Tuning a nanobody against a glutaredoxin domain

The target is a glutaredoxin domain-containing protein, or possibly one domain of it. The binding site spans a helix face and neighbouring loops.

Target sequence: MNYVKVKVYATTTCPYCTMIADWLTDKKVAFEKILVDQDQKAAIDMVRRTGQMGVPVTEIVLKDGKSEFIIGFNQPQLAYLLGV

Starting nanobody: EVQLVESGGGQVETGGSLRLSCQASGSTSSIILTAWFRQRPGKEREFVATILSKTGSATYGSSVKGRFTISRDNAKSTVYLQMNSLKPEDTAVYYCYALGYISGSWGQGTQVTVSS

Predicted complex (target, then binder):
Amino acid sequence: MNYVKVKVYATTTCPYCTMIADWLTDKKVAFEKILVDQDQKAAIDMVRRTGQMGVPVTEIVLKDGKSEFIIGFNQPQLAYLLGV
Amino acid sequence: EVQLVESGGGQVETGGSLRLSCQASGSTSSIILTAWFRQRPGKEREFVATILSKTGSATYGSSVKGRFTISRDNAKSTVYLQMNSLKPEDTAVYYCYALGYISGSWGQGTQVTVSS
Repeated sequence: MNYVKVKVYATTTCPYCTMIADWLTDKKVAFEKILVDQDQKAAIDMVRRTGQMGVPVTEIVLKDGKSEFIIGFNQPQLAYLLGV
Repeated sequence: EVQLVESGGGQVETGGSLRLSCQASGSTSSIILTAWFRQRPGKEREFVATILSKTGSATYGSSVKGRFTISRDNAKSTVYLQMNSLKPEDTAVYYCYALGYISGSWGQGTQVTVSS
């Protein structure tokens, strides 16, 4: 695996965010769920790093320290980057 | 898609006040939170304030806490930034940002200039 960490930026009521969490759990991928409607420091950080992306966003932290950001529930890109 | 228009900027003396408005149009029911950022001359954009659309919960940057107040009028799709006790260091272009599903949107910015 070429990644060290998976973060999902979400809100408490976002249906697509639940779909991503369920998919990752089904694929046995560990992830941290970051609720930007409860953690405003995380929301600010997301805005600074992604610019114009909304939720959900999946951040895949690669072994080289770089991050890939995937907007929405893009299963092909998620599967590719996560090796599932 | 959401479009944002900032207004209320201008020139004011140190110690003065201004009220900025950020009016949203388009798919405004999809807005999760609205934030104000500012870009001071020669600096990166920095966080000023946020407000959640559903609860009205607000958070402020340390440099503006106690002086600025963010508020909302959901019926008008408008978020306000009341800026009191203004300092020359507050001189910047102020941008609003709306976080939504799939995408976020930036306004075009409004200039605030605080003279000595």

Every structure and binding effect here is inferred by computation, not observed in an experiment. Numbering runs sequentially along each chain, without an antibody scheme, and residues belong to the nanobody unless marked as the target's.

Initially, framework residues F37, F47 and W106 cover target helix residues I44 and V47. CDR1 touches target T11, CDR2 meets target D37 and Q40, and CDR3 pairs backbones with the target loop from Q52 to V55. Each round mutates the best design so far, the baseline, and only improvements carry forward.

Round 1: What does G104→L do in CDR3?

Prediction: It is very harmful. G104 bonds to the backbone of target Q52, and the mutant has no reliable pose. This pairing may need glycine's flexibility or small size.

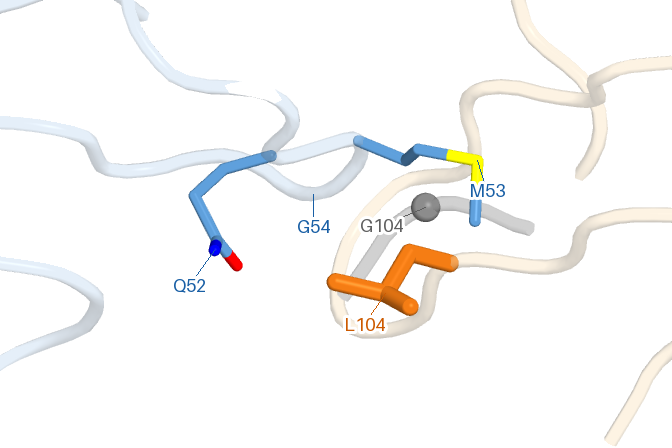
G104→L beside target Q52, M53 and G54, with the old side chain gray, the new one orange and target residues blue. These views use one predicted model apiece and draw its polar contacts as dashes; the description keeps to bonds found in a majority of the models.

Round 2: How does CDR2 take T50→S + S57→R?

Prediction: The pair is helpful and becomes the baseline. Position 50 trades packing against target Q40 for a hydrogen bond, the backbone at 57 bonds to the same glutamine, and L33 settles against it. Better partners for its amide may explain the gain, though neither mutation is tested alone.

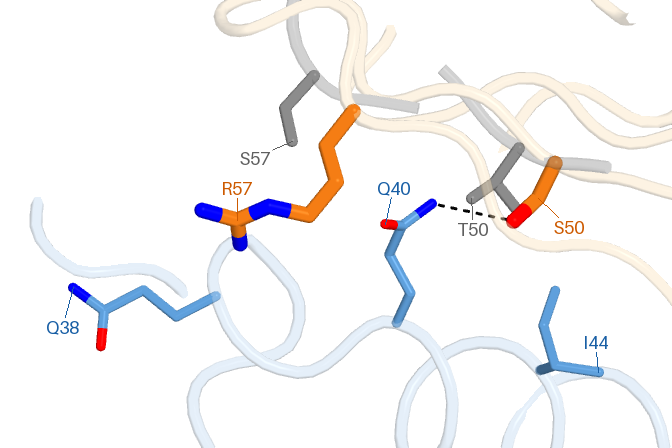
T50→S + S57→R near target Q38, Q40 and I44.

Round 3: What about I32→T + Y101→S?

Prediction: Together they are very harmful, leaving no dependable pose. I32 in CDR1 rests on target T11 and D37, and Y101 in CDR3 on target C14 and V55. Smaller polar residues probably cover these loops poorly.

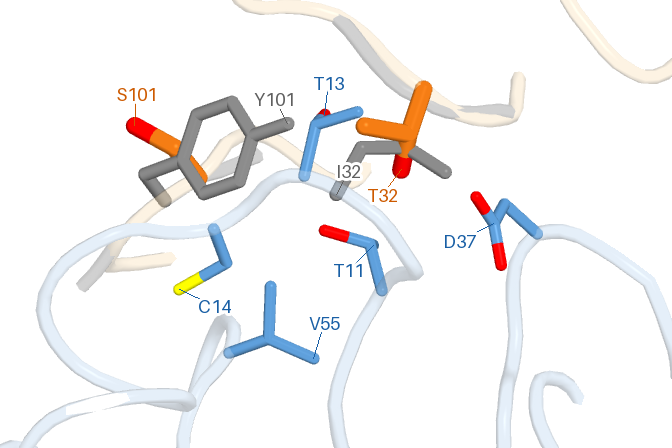
I32→T + Y101→S, overlaid on the earlier pose, near target T11, C14, D37 and V55.

Round 4: What follows from I32→R + A58→G?

Prediction: The effect is very harmful, and the placement becomes uncertain. Arginine may not fit isoleucine's spot against target T11 and D37. A58 only grazes target Q40, but glycine could loosen CDR2.

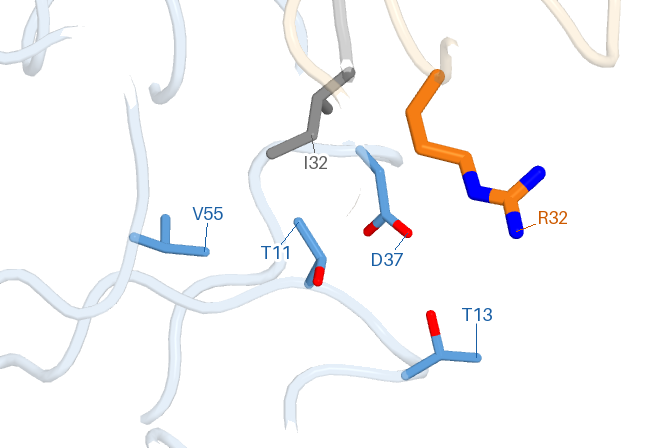
I32→R near target T11, T13, D37 and V55.

Round 5: How does G100→Y + G104→D fare?

Prediction: This pair is very harmful. The glycines pair with the backbones of target V55 and Q52, and no convincing complex emerges without them. Given round 1, losing G104 could be enough.

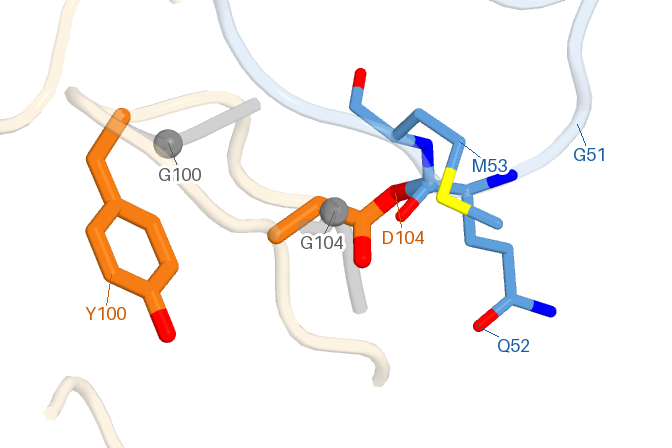
G100→Y + G104→D with target G51, Q52 and M53.

Round 6: What does R57→Y change?

Prediction: Tyrosine is harmful here. It keeps the backbone hydrogen bond to target Q40 and adds packing against that residue, so the contacts do not explain the setback.

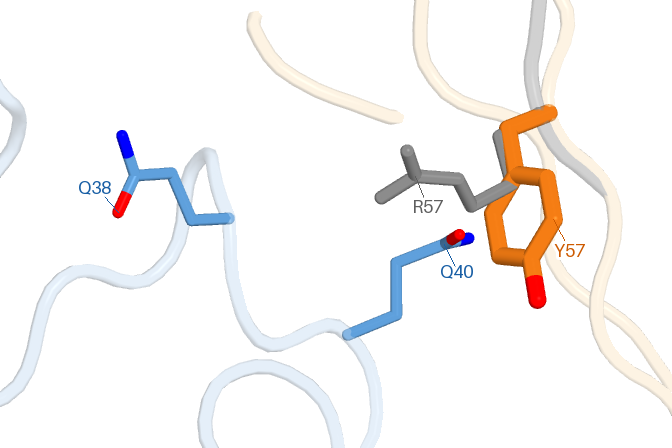
R57→Y beside target Q38 and Q40.

Round 7: What happens with S50→G + L99→R?

Prediction: The combination is very harmful, with no trustworthy pose. Glycine removes the hydroxyl that bonds to target Q40. Arginine brings a charge, probably hard to bury, where L99 lies against target M46 and G54.

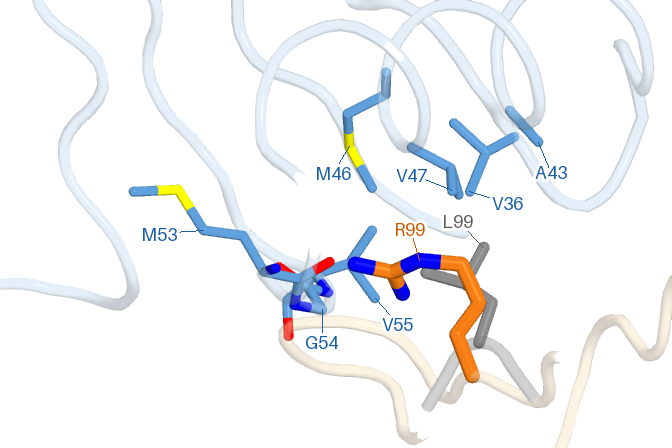
L99→R, overlaid on the earlier pose, near target V36, M46 and G54.

Round 8: Where does L33→W + Y97→S lead?

Prediction: It is very harmful, and the docking is unresolved. Tryptophan may crowd target Q40, which L33 touches. Serine is probably too short to copy Y97, which covers target V47 and bonds to the backbone of target M53.

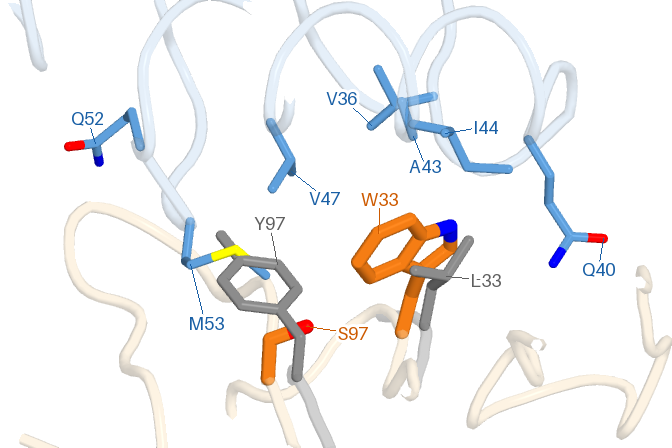
L33→W + Y97→S near target Q40, V47 and M53.

Round 9: What comes of S50→N + L52→V?

Prediction: These CDR2 mutations are very harmful, giving no reliable placement. S50 bonds to target Q40, while L52 leans on target D37 and Q40. A longer polar group and a shorter hydrophobic one may each upset that fit.

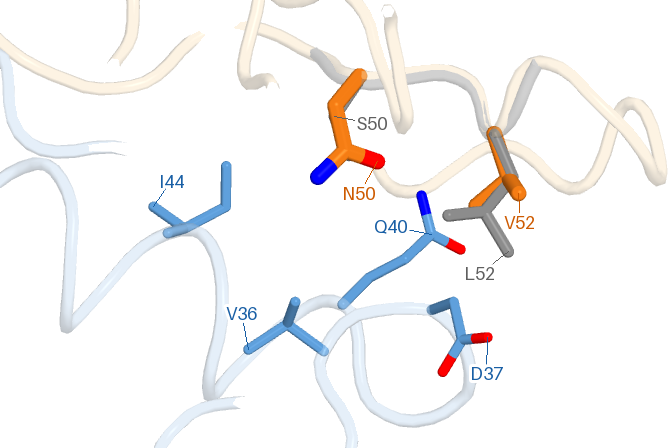
S50→N + L52→V, overlaid on the earlier pose, near target D37, Q40 and I44.

Round 10: What if the mutations are L52→D + Y101→D?

Prediction: They are very harmful, and no clear pose remains. D52 could repel target D37, which leucine packs against, while D101 puts a charge in place of the ring covering target C14 and V55.

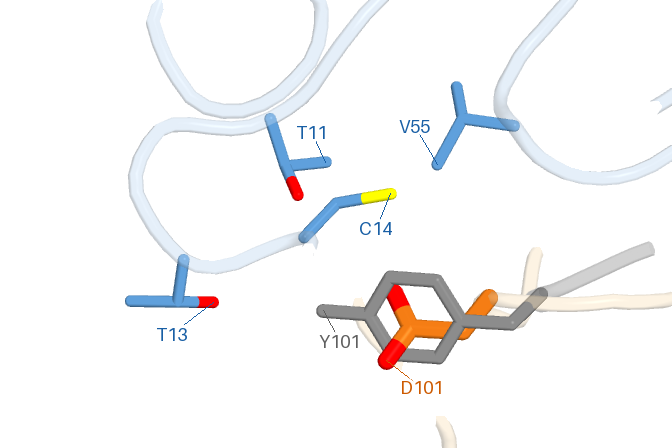
Y101→D near target T11, C14 and V55.

Round 11: How does CDR3 respond to G100→M + Y101→H?

Prediction: The result is harmful. M100 keeps the backbone bond to target V55, and H101 retains target C14 and V55 while reaching target T11. However, I102 loses its backbone bond to target G54, suggesting a disturbed pairing.

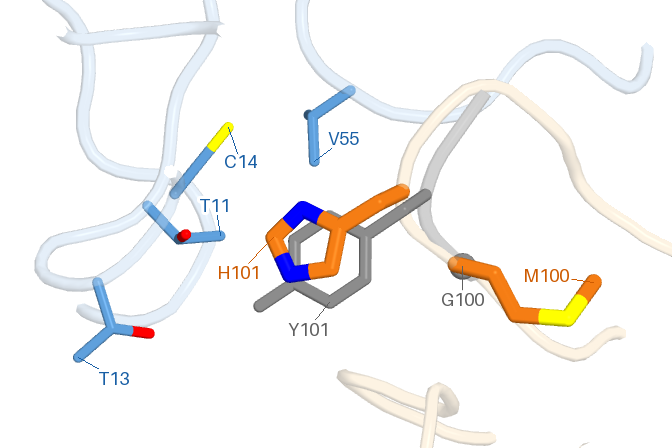
G100→M + Y101→H near target T11, C14 and V55.

Round 12: What about L52→E + L99→V?

Prediction: This is very harmful, leaving the complex in doubt. Glutamate replaces leucine beside the acidic target D37, and valine may fall short of L99's partners, target M46 and G54.

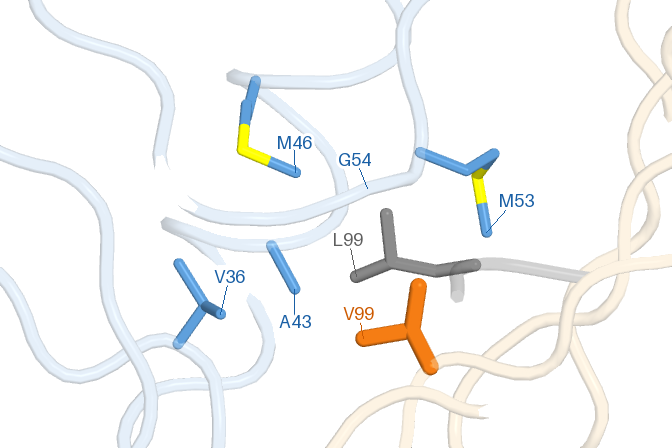
L99→V near target V36, M46 and G54.

Round 13: And L52→E + Y101→W?

Prediction: The pair is very harmful, with no credible pose. Tryptophan may be too bulky for tyrosine's place on target C14 and V55. But this round shares L52→E with the previous one, so repulsion from target D37 could explain both.

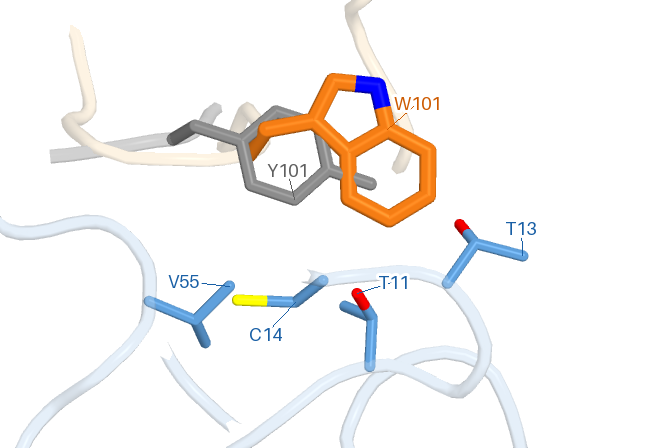
Y101→W near target T11, C14 and V55.

Round 14: What does T59→L do in CDR2?

Prediction: Leucine is helpful and joins the baseline. It gives up a hydrogen bond to target Q40 but packs against both target Q40 and K41, plausibly along their nonpolar stems. Elsewhere, the G104 backbone gains a bond to target Q52.

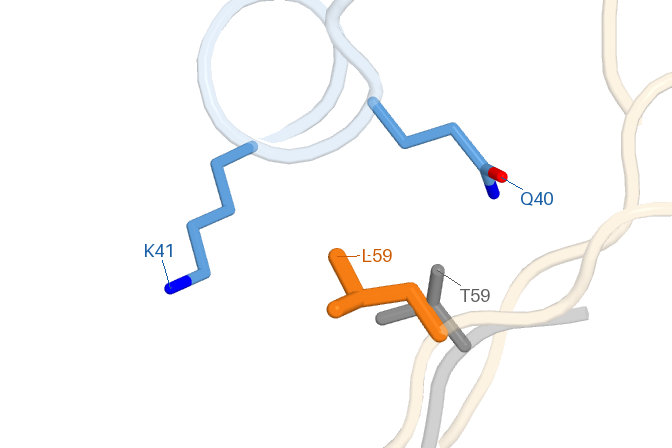
T59→L beside target Q40 and K41.

Round 15: How does I51→N + S103→R turn out?

Prediction: The pair is helpful, and both carry forward. Position 51 stays marginal, while R103 lies against target Q52, which serine only brushed. L99, Y101 and I102 gain packing on target V36, T11 and I71 respectively, although Y97 loses its bond to target M53. CDR3 may be seated better overall.

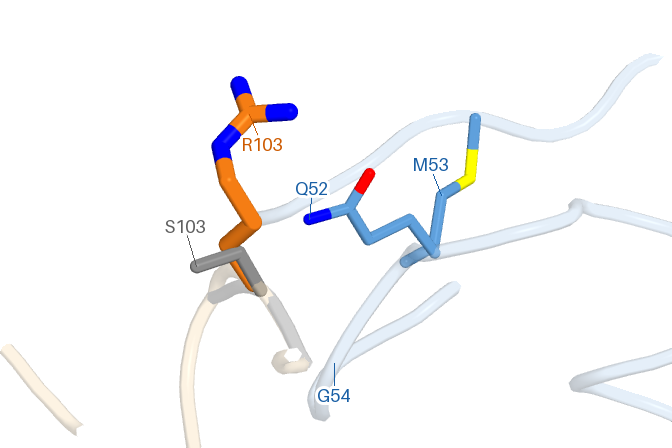
S103→R beside target Q52, M53 and G54.

Round 16: What results from R57→Q + Y97→M?

Prediction: Together they are harmful. Position 57, now barely in contact, regains a backbone bond to target Q40. M97 keeps target V47 and swaps target Q52 for M53, where CDR3 adds backbone bonds. Losses may outweigh this: F37 leaves target V47, and Y101 loses its bond to target T11 and its packing on target V55.

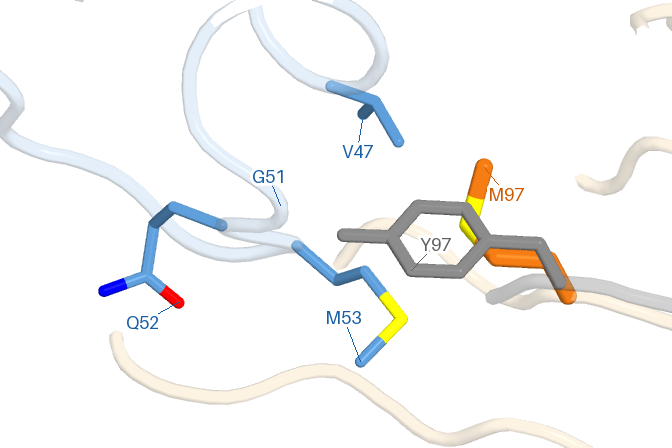
Y97→M near target V47, Q52 and M53.

Round 17: What does R57→S + I102→W bring?

Prediction: This combination is helpful and becomes the baseline. The restored S57 bonds to target Q40 through both backbone and side chain. W102 keeps the backbone pairing and the contact with target Y16, exchanging target I71 for P56 and G72. A broad ring plausibly suits that surface, but either mutation could supply the gain.

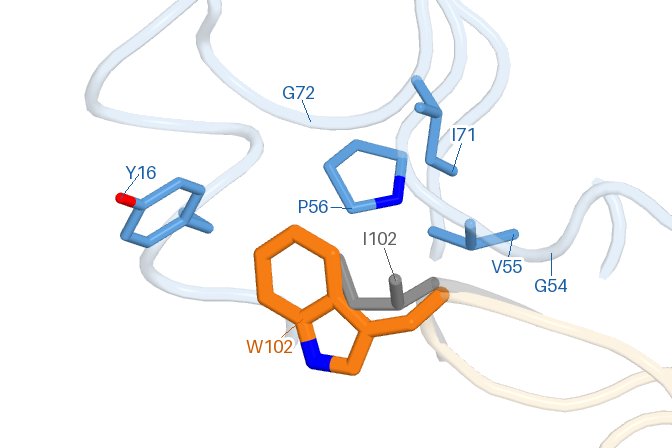
I102→W near target Y16, P56, I71 and G72.

Round 18: How about L52→N + Y101→L?

Prediction: The outcome is very harmful. L52 fits against target D37, Q38 and Q40, while Y101 bonds to target T11 and covers target C14 and V55. Both replacements only skim the target, and I32 and S57 lose contacts too. New contacts with target M53 apparently cannot compensate.

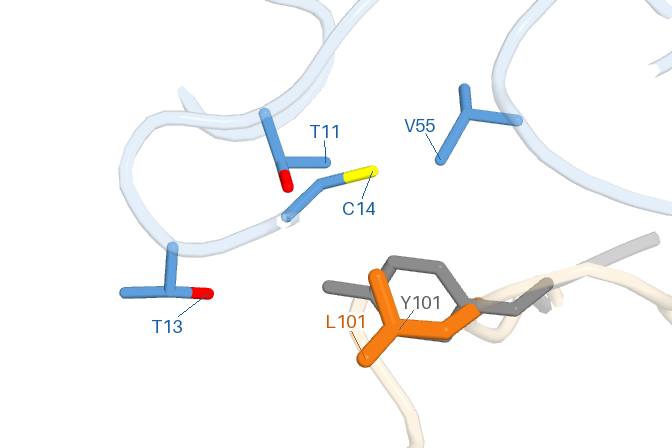
Y101→L near target T11, C14 and V55.

Round 19: What happens with L52→K + W102→H?

Prediction: They are very harmful, yielding no dependable pose. Lysine might complement target D37 in charge yet lose leucine's fit, and histidine offers less surface to target Y16, P56 and G72.

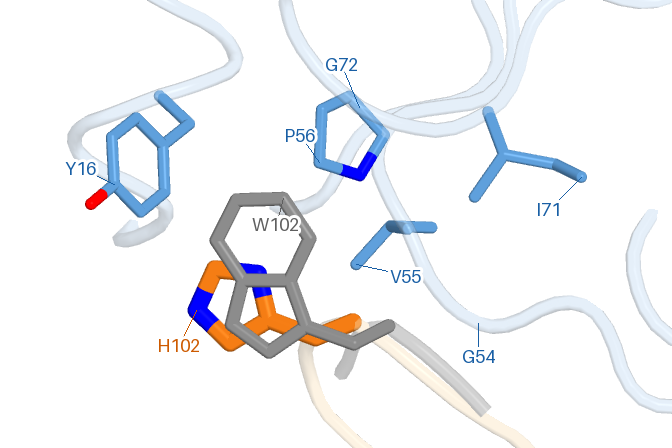
W102→H near target Y16, P56 and G72.

The best design comes from round 17 and carries T50→S + I51→N + T59→L + I102→W + S103→R. It is predicted to be far better than the start, with a confidently modelled interface.

Final nanobody: EVQLVESGGGQVETGGSLRLSCQASGSTSSIILTAWFRQRPGKEREFVASNLSKTGSALYGSSVKGRFTISRDNAKSTVYLQMNSLKPEDTAVYYCYALGYWRGSWGQGTQVTVSS

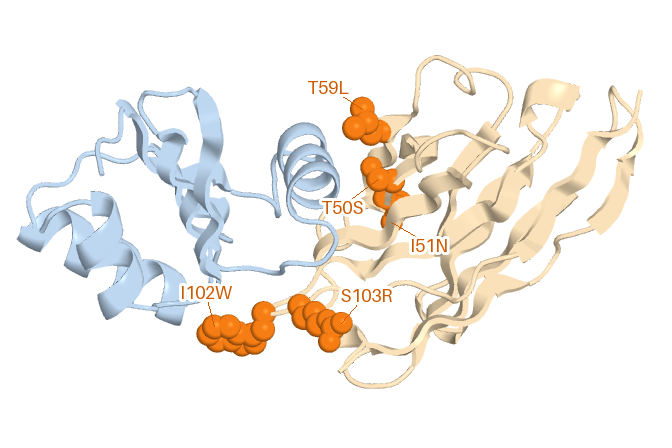
The final complex, with the target pale blue, the nanobody pale orange and side chains that differ from the start as orange spheres.

The predictions favor a CDR3 that pairs backbones with target Q52, G54 and V55, keeping glycine at 104 and probably at 100. Around that pairing, they favor tyrosine at 101 over target T11, C14 and V55, a broad aromatic at 102 against target Y16 and P56, and possibly arginine at 103. Nonpolar I32 and L99 cover target V36, while aromatic F37, F47, Y97 and W106 cover the target helix around I44 and V47.

For target Q40, the favored arrangement is small hydrogen-bonding side chains at 50 and 57, flanked by leucines at 33, 52 and 59. The models argue against bulk at 104, tyrosine at 57, charge at 32, 52 or 99, and replacing L52 or Y101. Only the first two warnings rest on single mutations, so the others are less certain.